How does a small helical protein grip a surface where acidic and basic side chains alternate with small nonpolar ones and exposed backbone? Any polar group it covers gives up water and needs a partner in return, while alanines and prolines offer only shallow surfaces to lean on. That is the problem posed by this patch of helices and loops on bacterial arsenate reductase, ArsC.

The target sequence is: MVRPLDVLFLCNGNSARSILAEALLAELGGSDLRGFSAGAAPAGEVHPMALEVLAAEGLPVAGLRSKSWDEFAAPGAPEVDVVVTLCDQAAAETCPLWPGAPLRAHWSLPDPAKVEGDQAARRQAFRDSYETLHRLIGRLTQTARTARDRETLAAGLAAIGPEADRAGAAHGG

The starting design, a minibinder of 75 residues, is: SAEQRIRDFLELNEQILAHHFRNLERKRAAVRADGSLSEEEKREKLREVDRNGAGNYEALMKGFAQTFAEELARQ

The two are predicted to dock like this:
């Protein structure tokens, strides 16, 4: 039996970017992929503007929570197939040994929670992150569905990222 | 003016909420139109769509209340 590909998204606080990514993978991955998220230094709650953009787009928000990546390194934790870091701090931290030796990717994204301005500007920052992650995760699901083996998956995964995707998809929006 | 900022904020919230209900109806319509589902399967999926929609509505109202309190504090 073919089992879903398990993907863990990491950022520092697990309150914005990685929350958006988890929800997007749950929506776009169907039965083929499962998404999870965690943080190196979790904020303890999900950012309200992350919940807002997800809810407005119709993605389920129940069960999303800010949590430590230690939950995925502990005995009995699900073994994940892919780990994606979304910020430089999460990529720079000494990771625990992940059970199952997952493939790794790094998609450096700006932190929308640090954008200053009025409510419209701050909300737009979360929407921009959502739209970027929607594109990247769409590419991830396509790659996972067509890969024949781990080496093909790793190669396809390496081609996905904000810089590579922006250069290749600039006209497609 | 402070009054104008409150009006703009509430109008933006209304636009976000309208988008939510349009997406919810799009999901309902997709379930109804899915020829691969039995009538019982459609009923079950519609219940799930509505449950998720209710949870999303609650999240929007909580977020609006929180951001409204922040906007009043700027006055």
């Amino acid at each position: 039996m073919v089992r879903p590909l398990d993907v863990l998204f990491l950022c520092n606080g697990n309150s914005a970017r990685s929350i958006l990514a988890e929800a997007l993978l749950a929506e776009l991955g169907g039965s083929d992929l499962r998404g999870f998220s965690a943080g190196a230094a979790p904020a303890g709650e999900v950012h309200p503007m992350a919940l807002e953009v997800l809810a407005a787009e119709g993605l389920p928000v129940a069960g999303l929570r800010s949590k430590s990546w230690d939950e995925f390194a502990a005995p009995g934790a699900p073994e994940v197939d892919v780990v994606v870091t979304l910020c430089d701090q999460a990529a720079a931290e000494t990771c625990p040994l992940w059970p199952g030796a997952p493939l790794r990717a790094h998609w450096s994204l700006p932190d929308p929670a640090k954008v200053e301005g009025d409510q419209a500007a701050r909300r737009q920052a979360f929407r921009d992150s959502y739209e970027t992650l929607h594109r990247l995760i769409g590419r991830l699901t396509q790659t996972a569905r067509t890969a024949r083996d781990r080496e093909t998956l790793a190669a396809g995964l390496a081609a996905i990222g904000p810089e590579a995707d922006r250069a290749g998809a600039a006209h497609g929006g | 003016s402070a009054e104008q900022r409150i009006r703009d904020f509430l109008e933006l919230n209304e636009q976000i909420l309208a988008h939510h209900f349009r997406n919810l109806e799009r999901k309902r319509a997709a379930v109804r139109a899915d020829g691969s589902l039995s009538e019982e399967e459609k009923r079950e999926k519609l219940r799930e769509v509505d449950r998720n929609g209710a949870g999303n509505y609650e999240a929007l109202m909580k977020g609006f209340a929180q951001t409204f309190a922040e906007e009043l504090a700027r006055q």

All structures and outcomes here are computed, and none has been confirmed by experiment. Each round alters the best design so far, called the template, and is compared with it. Changes always refer to the binder.

Gly63, on the binder's second helix, has no steady contact with the target. Does G63R weaken binding?

Yes, it is predicted to. The variant cannot be placed reliably on the target, so its contacts are unknown. A long, charged side chain may be hard to accommodate among the neighbours it has in this template.

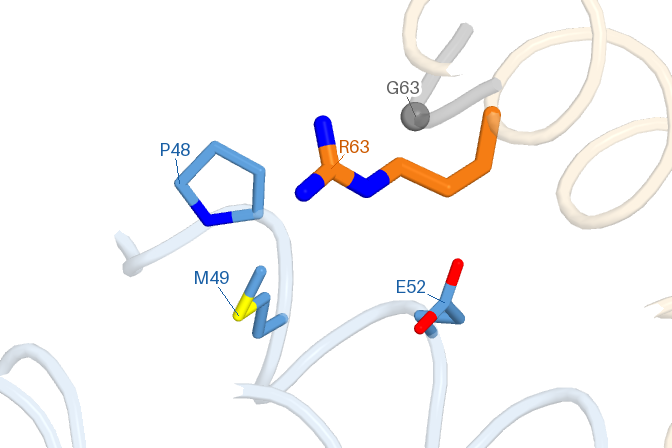
G63R near the target's Pro48, Met49 and Glu52, with the old side chain in gray, the new one in orange and target residues in blue. Dashes in these pictures mark polar contacts in a single prediction; only those that persist from model to model count as bonds in the text.

Phe9, on the binder's first helix, rests against the target's Gln119. Is the F9Q variant a stronger or weaker binder than the template?

Weaker, by prediction, and no trustworthy arrangement of the complex emerges. Glutamine replaces an aromatic ring with a flexible polar amide, but there are no contacts to show why that matters.

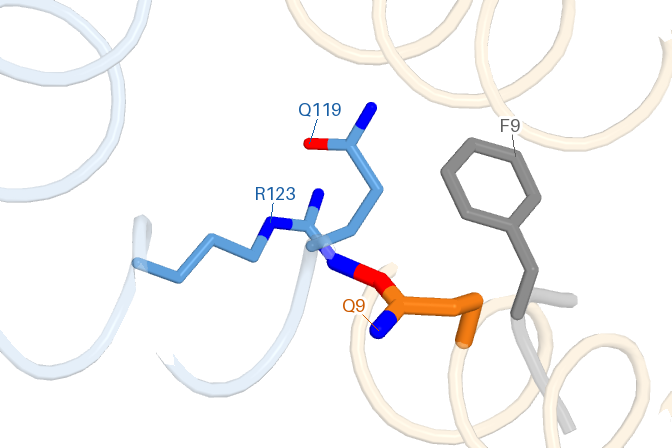
F9Q beside the target's Gln119 and Arg123.

On the binder's first helix, Leu12 touches target Arg123 and Ile16 touches target Glu52; on its second, Leu60 lies against target Glu52 and Ala55. Would L12R+I16V+L60Y count as affinity-maturing?

No, it erodes predicted affinity, and the binder's position becomes uncertain. Arginine could repel the target's Arg123, and tyrosine could be too bulky for the leucine's place, but this round cannot assign blame to any single change.

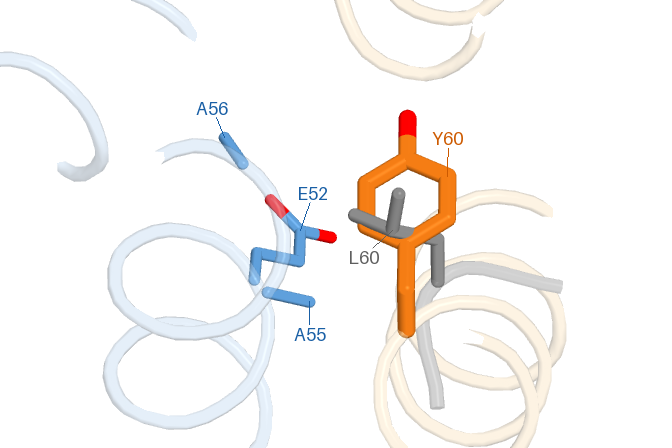
L60Y with the target's Glu52, Ala55 and Ala56.

Ala59, on the binder's second helix, just grazes the target's Val61. True or false: A59R strengthens binding?

False; modelled binding gets weaker. No dependable pose is found, so it is only a guess that a small side chain suits the space beside this nonpolar loop residue better than a large charged one.

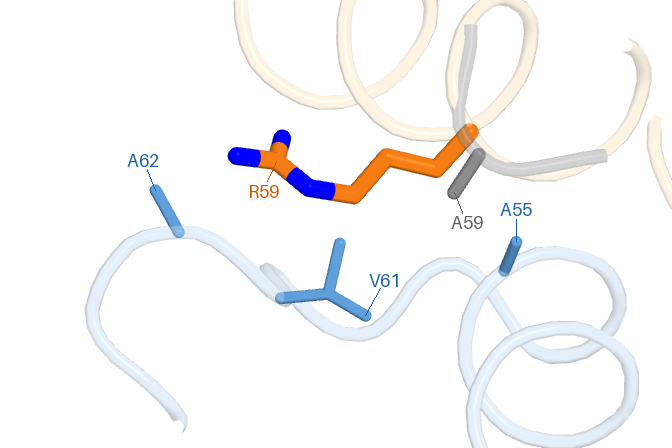
A59R near the target's Ala55, Val61 and Ala62.

The binder's Ile16 leans on the target's Glu52. With I16V alone, would the variant bind more weakly than the template, or more strongly?

Probably neither; the predictions are roughly equal, and the template keeps isoleucine. Valine, shorter by a carbon, only brushes target Glu52 and Ala56. Looser packing seems tolerable here, which suggests that the earlier combined loss involves L12R, L60Y or both.

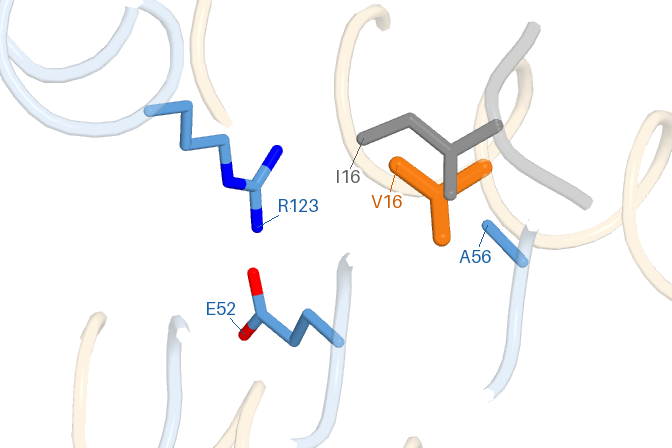
I16V among the target's Glu52, Ala56 and Arg123.

Along the binder's second helix, Asn52 sits against target Pro60, Leu60 meets target Glu52 and Ala55, and Glu71 skims target Gln119. Would N52R+L60F+E71Q disrupt binding?

Yes, binding is expected to suffer, and the complex has no well-defined geometry. Both variants with an aromatic ring at binder position 60 fare worse, hinting at crowding, although each carries other changes that could be responsible.

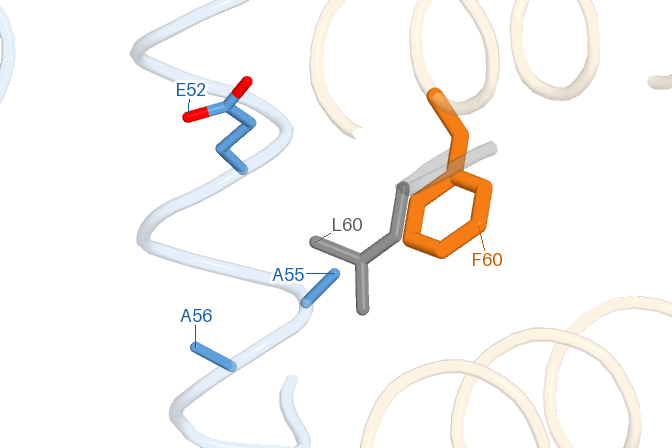
L60F beside the target's Glu52, Ala55 and Ala56.

Thr67, on the binder's second helix, lightly touches the target's Met49, Gln119 and Arg123. Does T67E weaken binding?

No, predicted binding looks unaffected, and the starting design remains the template. The glutamate lies against target Met49 and forms a salt bridge with target Arg123, but it also approaches the negative charge of target Glu52. Attraction and repulsion may roughly cancel.

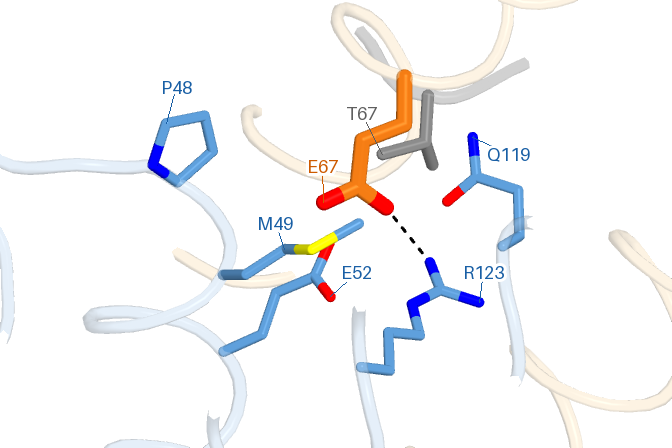
T67E with the target's Pro48, Met49, Glu52, Gln119 and Arg123.

Asn13, on the binder's first helix, hydrogen-bonds to the target's Arg123. Is the N13D variant a stronger or weaker binder than the template?

Stronger, as computed, and it becomes the template. Aspartate has nearly the shape of asparagine but carries a negative charge, and the resulting salt bridge with target Arg123 is the likely source of the gain.

Other contacts shift too. Binder Glu71 now touches target Gln119 and pairs with target Arg122. Meanwhile binder Ile16 leaves target Glu52, binder Asn52 leaves target Pro60, and binder Asn56 loses its hydrogen bond to the backbone of target Val61.

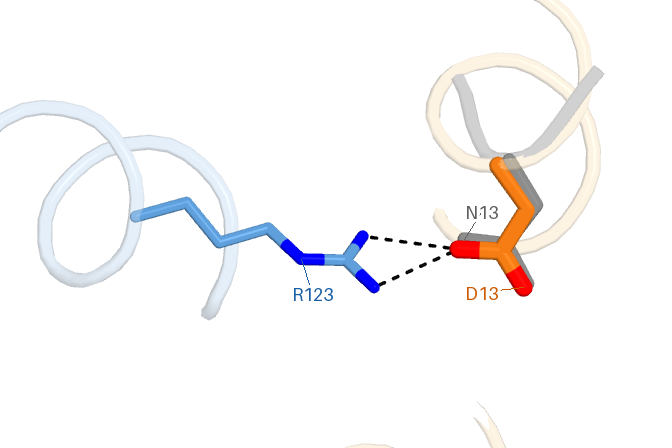
N13D and the target's Arg123.

In this template, the binder's Asn52 has no consistent partner on the target. Would N52D be considered an affinity-maturing change?

No, computed affinity falls. The aspartate rests on target Pro60, and binder Asn56 regains its bond to the backbone of target Val61, but binder Glu71 lets go of target Gln119 and Arg122. The gains at one end of the second helix may not repay the losses at the other, and proline offers the new charge no partner.

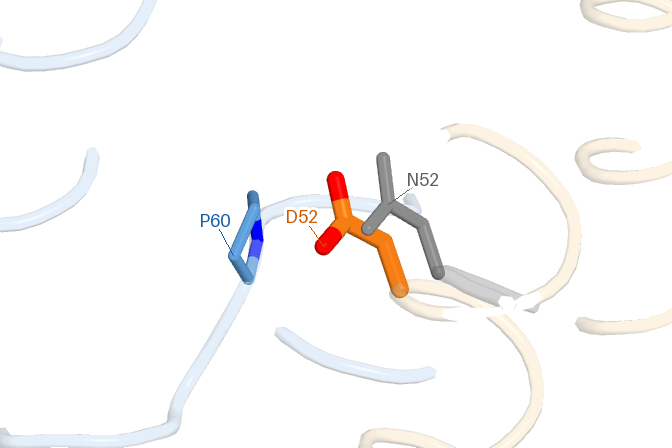
N52D next to the target's Pro60.

The binder's Gly63 now lies just within reach of the target's Pro48 and Glu52. True or false: G63R strengthens binding when made on the template carrying N13D?

False; predicted binding gets much weaker. Again the variant has no reliable placement, so contacts cannot explain the loss. N13D by itself evidently does not make this arginine acceptable.

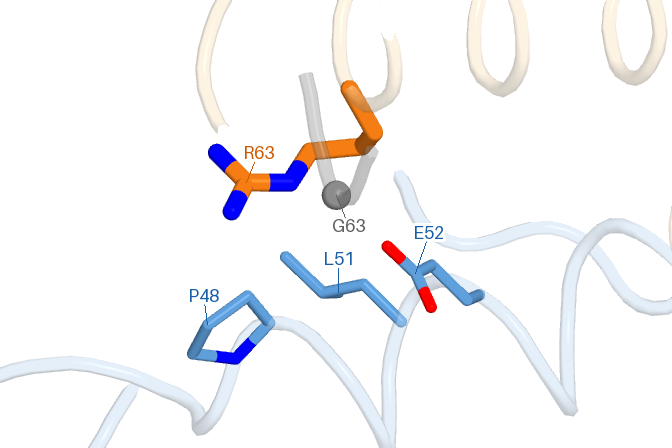
G63R near the target's Pro48, Leu51 and Glu52.

His19, on the binder's first helix, touches target Ala56 and hydrogen-bonds to target Glu57. On the second helix, Gly63 grazes target Pro48 and Glu52, while Thr67 now meets target Met49 and hydrogen-bonds to target Glu52. Would the H19K+G63R+T67V variant bind more weakly than the template, or more strongly?

Much more strongly, the prediction says, and all three changes enter the template. Binder Lys19 forms a salt bridge with target Glu57, and binder Val67 rests on target Gln119. Binder Arg63 stretches across the target's Pro48, Met49 and Glu52, pairing with that glutamate and hydrogen-bonding to target Gln119, despite the nearby positive charge of target Arg123.

Elsewhere, the binder's Ile16, Asn23 and Lys27 gain contacts with the target's Glu52, Glu57 and Glu27 respectively, the last a salt bridge. Binder Phe64 and Gln66 ease away from target Glu52 and Pro48, and binder Glu71 loses its salt bridge to target Arg122.

Why does an arginine that fares badly alone fit here? Position 67 is one helical turn away, and replacing its threonine with valine may free target Glu52 to pair with the arginine. Lys19 may also steady the pose. Neither companion is tested alone, so the credit belongs to the combination.

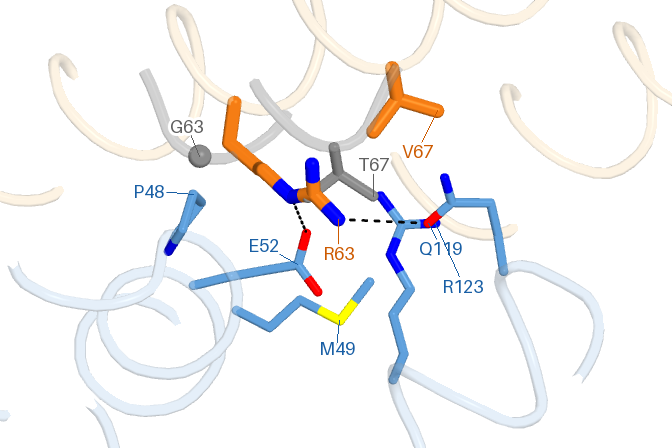
G63R+T67V with the target's Pro48, Met49, Glu52, Gln119 and Arg123.

Asn56, on the binder's second helix, nestles against target Ala55 and Val61 and hydrogen-bonds to the backbone of target Leu59 and Val61. Would N56V disrupt binding?

Yes, modelled binding is severely disrupted, and no convincing pose remains. An amide can both donate and accept hydrogen bonds, whereas valine's side chain does neither, so the target loop probably loses an anchor. Valine's branched shape may also sit poorly in the helix.

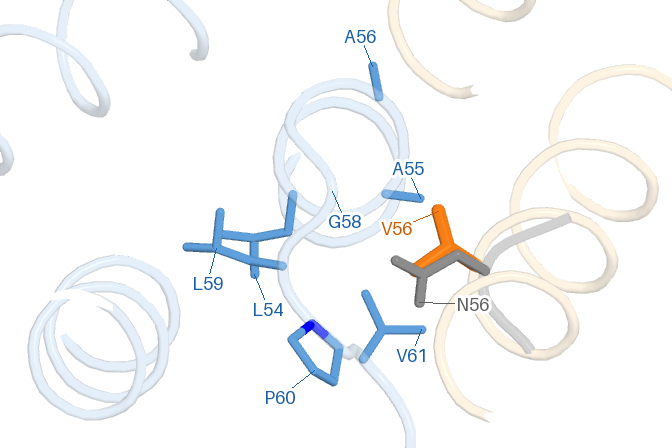
N56V, laid onto the earlier design's pose, with target residues including Ala55, Leu59, Pro60 and Val61.

Asn23, on the binder's first helix, hydrogen-bonds to the backbone of target Ala56 and lies against target Glu57. Does N23D weaken binding?

Yes, by a large predicted margin. The aspartate keeps only a faint contact with target Ala56. Binder Ile16 and Lys19 pick up contacts with that alanine, but Ile16 leaves target Glu52 and Arg123, and binder Leu12 leaves target Ala120. Aspartate cannot donate a hydrogen bond to a backbone carbonyl and is probably repelled by target Glu57. The same swap that helps opposite an arginine thus hurts beside an acid.

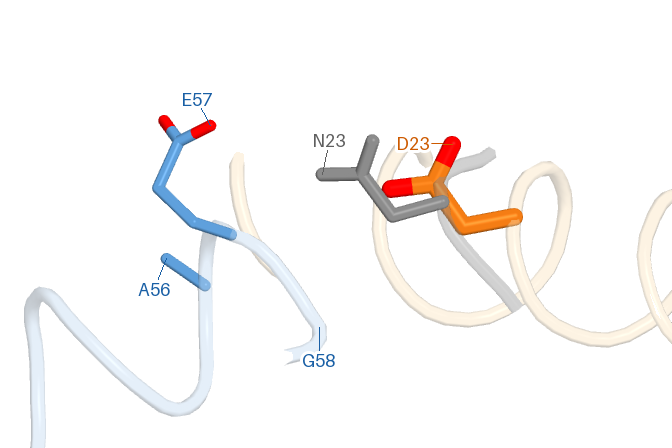
N23D beside the target's Ala56, Glu57 and Gly58.

Gln66, on the binder's second helix, makes glancing contact with the target's Pro48. Is the Q66H variant a stronger or weaker binder than the template?

Weaker, in the computed comparison. Histidine finds no lasting partner, and binder Ile16 slips off target Arg123. The ring may reach less well than flexible glutamine, though such modest differences explain little.

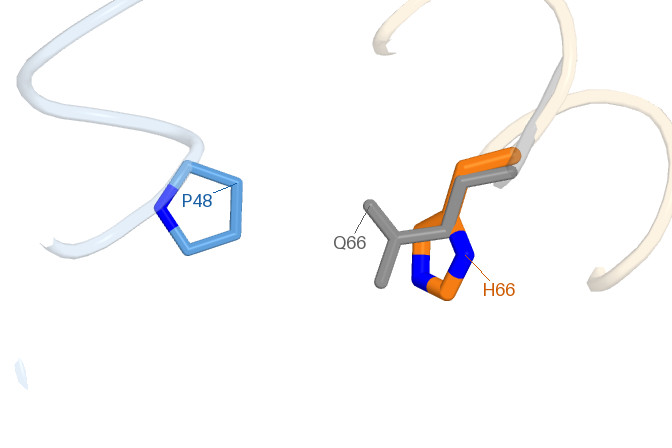
Q66H near the target's Pro48.

Phe64, on the binder's second helix, now only brushes the target's Glu52 and Arg123. Would F64W mature affinity?

No, it lowers expected affinity. Tryptophan hydrogen-bonds to target Glu52, and binder Phe9 and Ile16 gain contacts with target Arg123 and Ala56 respectively. However, binder Asp13 ends up near target Glu52, and repulsion between these acids may outweigh the additions.

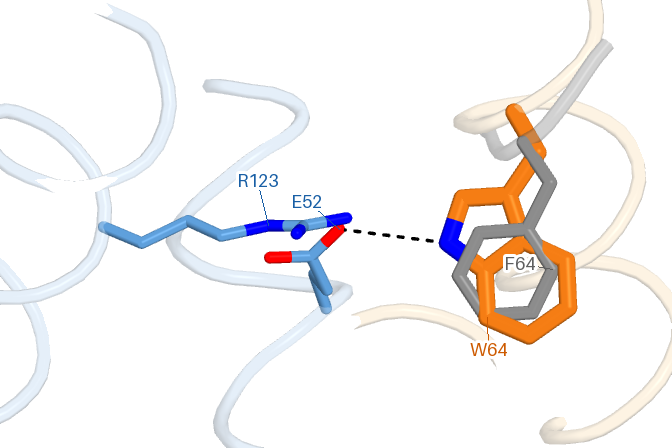
F64W with the target's Glu52 and Arg123.

In the current template, the binder's Phe9 has only a marginal contact with the target's Arg123. True or false: F9A strengthens binding?

True, predicted binding improves, and the change is kept. Alanine likewise only grazes that arginine, and the gains appear on the second helix: binder Gln66 settles on target Pro48, binder Glu70 forms a salt bridge with target Arg122, and binder Glu71 hydrogen-bonds to target Gln119. A small, helix-favoring residue may let the binder seat better. The earlier F9Q also removes the ring, but it puts a longer, polar side chain into a different template.

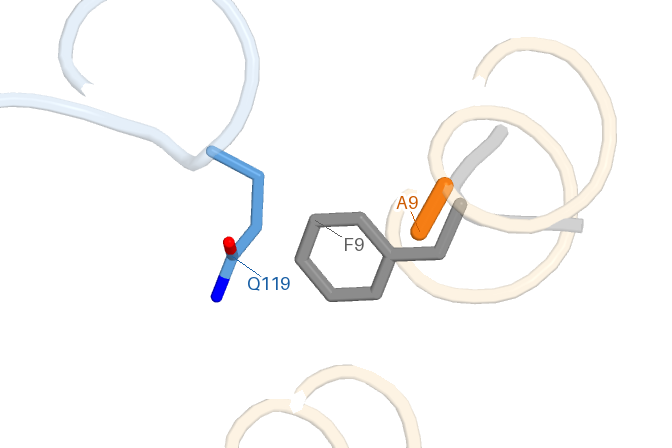
F9A near the target's Gln119.

The best design overall carries F9A+N13D+H19K+G63R+T67V. It is predicted to bind far better than the start, with a confidently modelled interface.

Its sequence is: SAEQRIRDALELDEQILAKHFRNLERKRAAVRADGSLSEEEKREKLREVDRNGAGNYEALMKRFAQVFAEELARQ

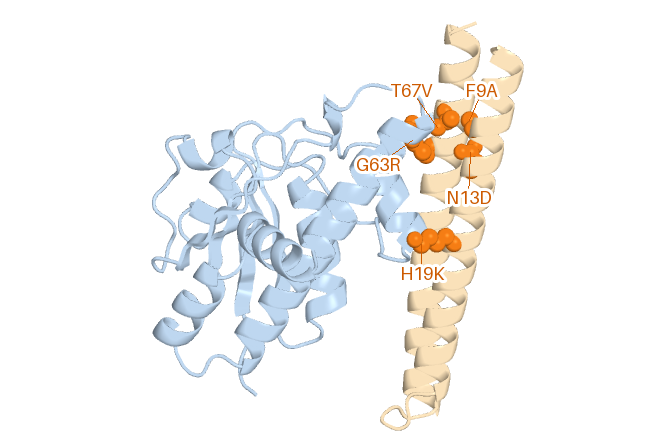
The whole final complex, with the target in pale blue, the binder in pale orange and the side chains that differ from the start as orange spheres.

So what does this target want from a binder? The predictions favor charges matched to their local partners: binder Asp13 opposite target Arg123, binder Lys19 opposite target Glu57, and binder Arg63 opposite target Glu52, the last two as part of a set with Val67. Binder Lys27 and Glu70 add salt bridges to target Glu27 and Arg122, though neither is tested by a change.

Where the target exposes backbone, the predictions favor neutral amides, namely asparagines at binder positions 23 and 56. The binder's Leu12, Ile16 and Leu60 supply aliphatic packing, with valine tolerated at 16 in the starting design, and a small alanine is preferred at 9 in the final setting.

The predictions argue against aspartate at binder positions 23 and 52, valine at 56, glutamine at 9, arginine at 59, tryptophan at 64 and histidine at 66, and more tentatively against aromatic rings at 60. They also disfavor adding Arg63 by itself, since its value appears to depend on the changes that accompany it.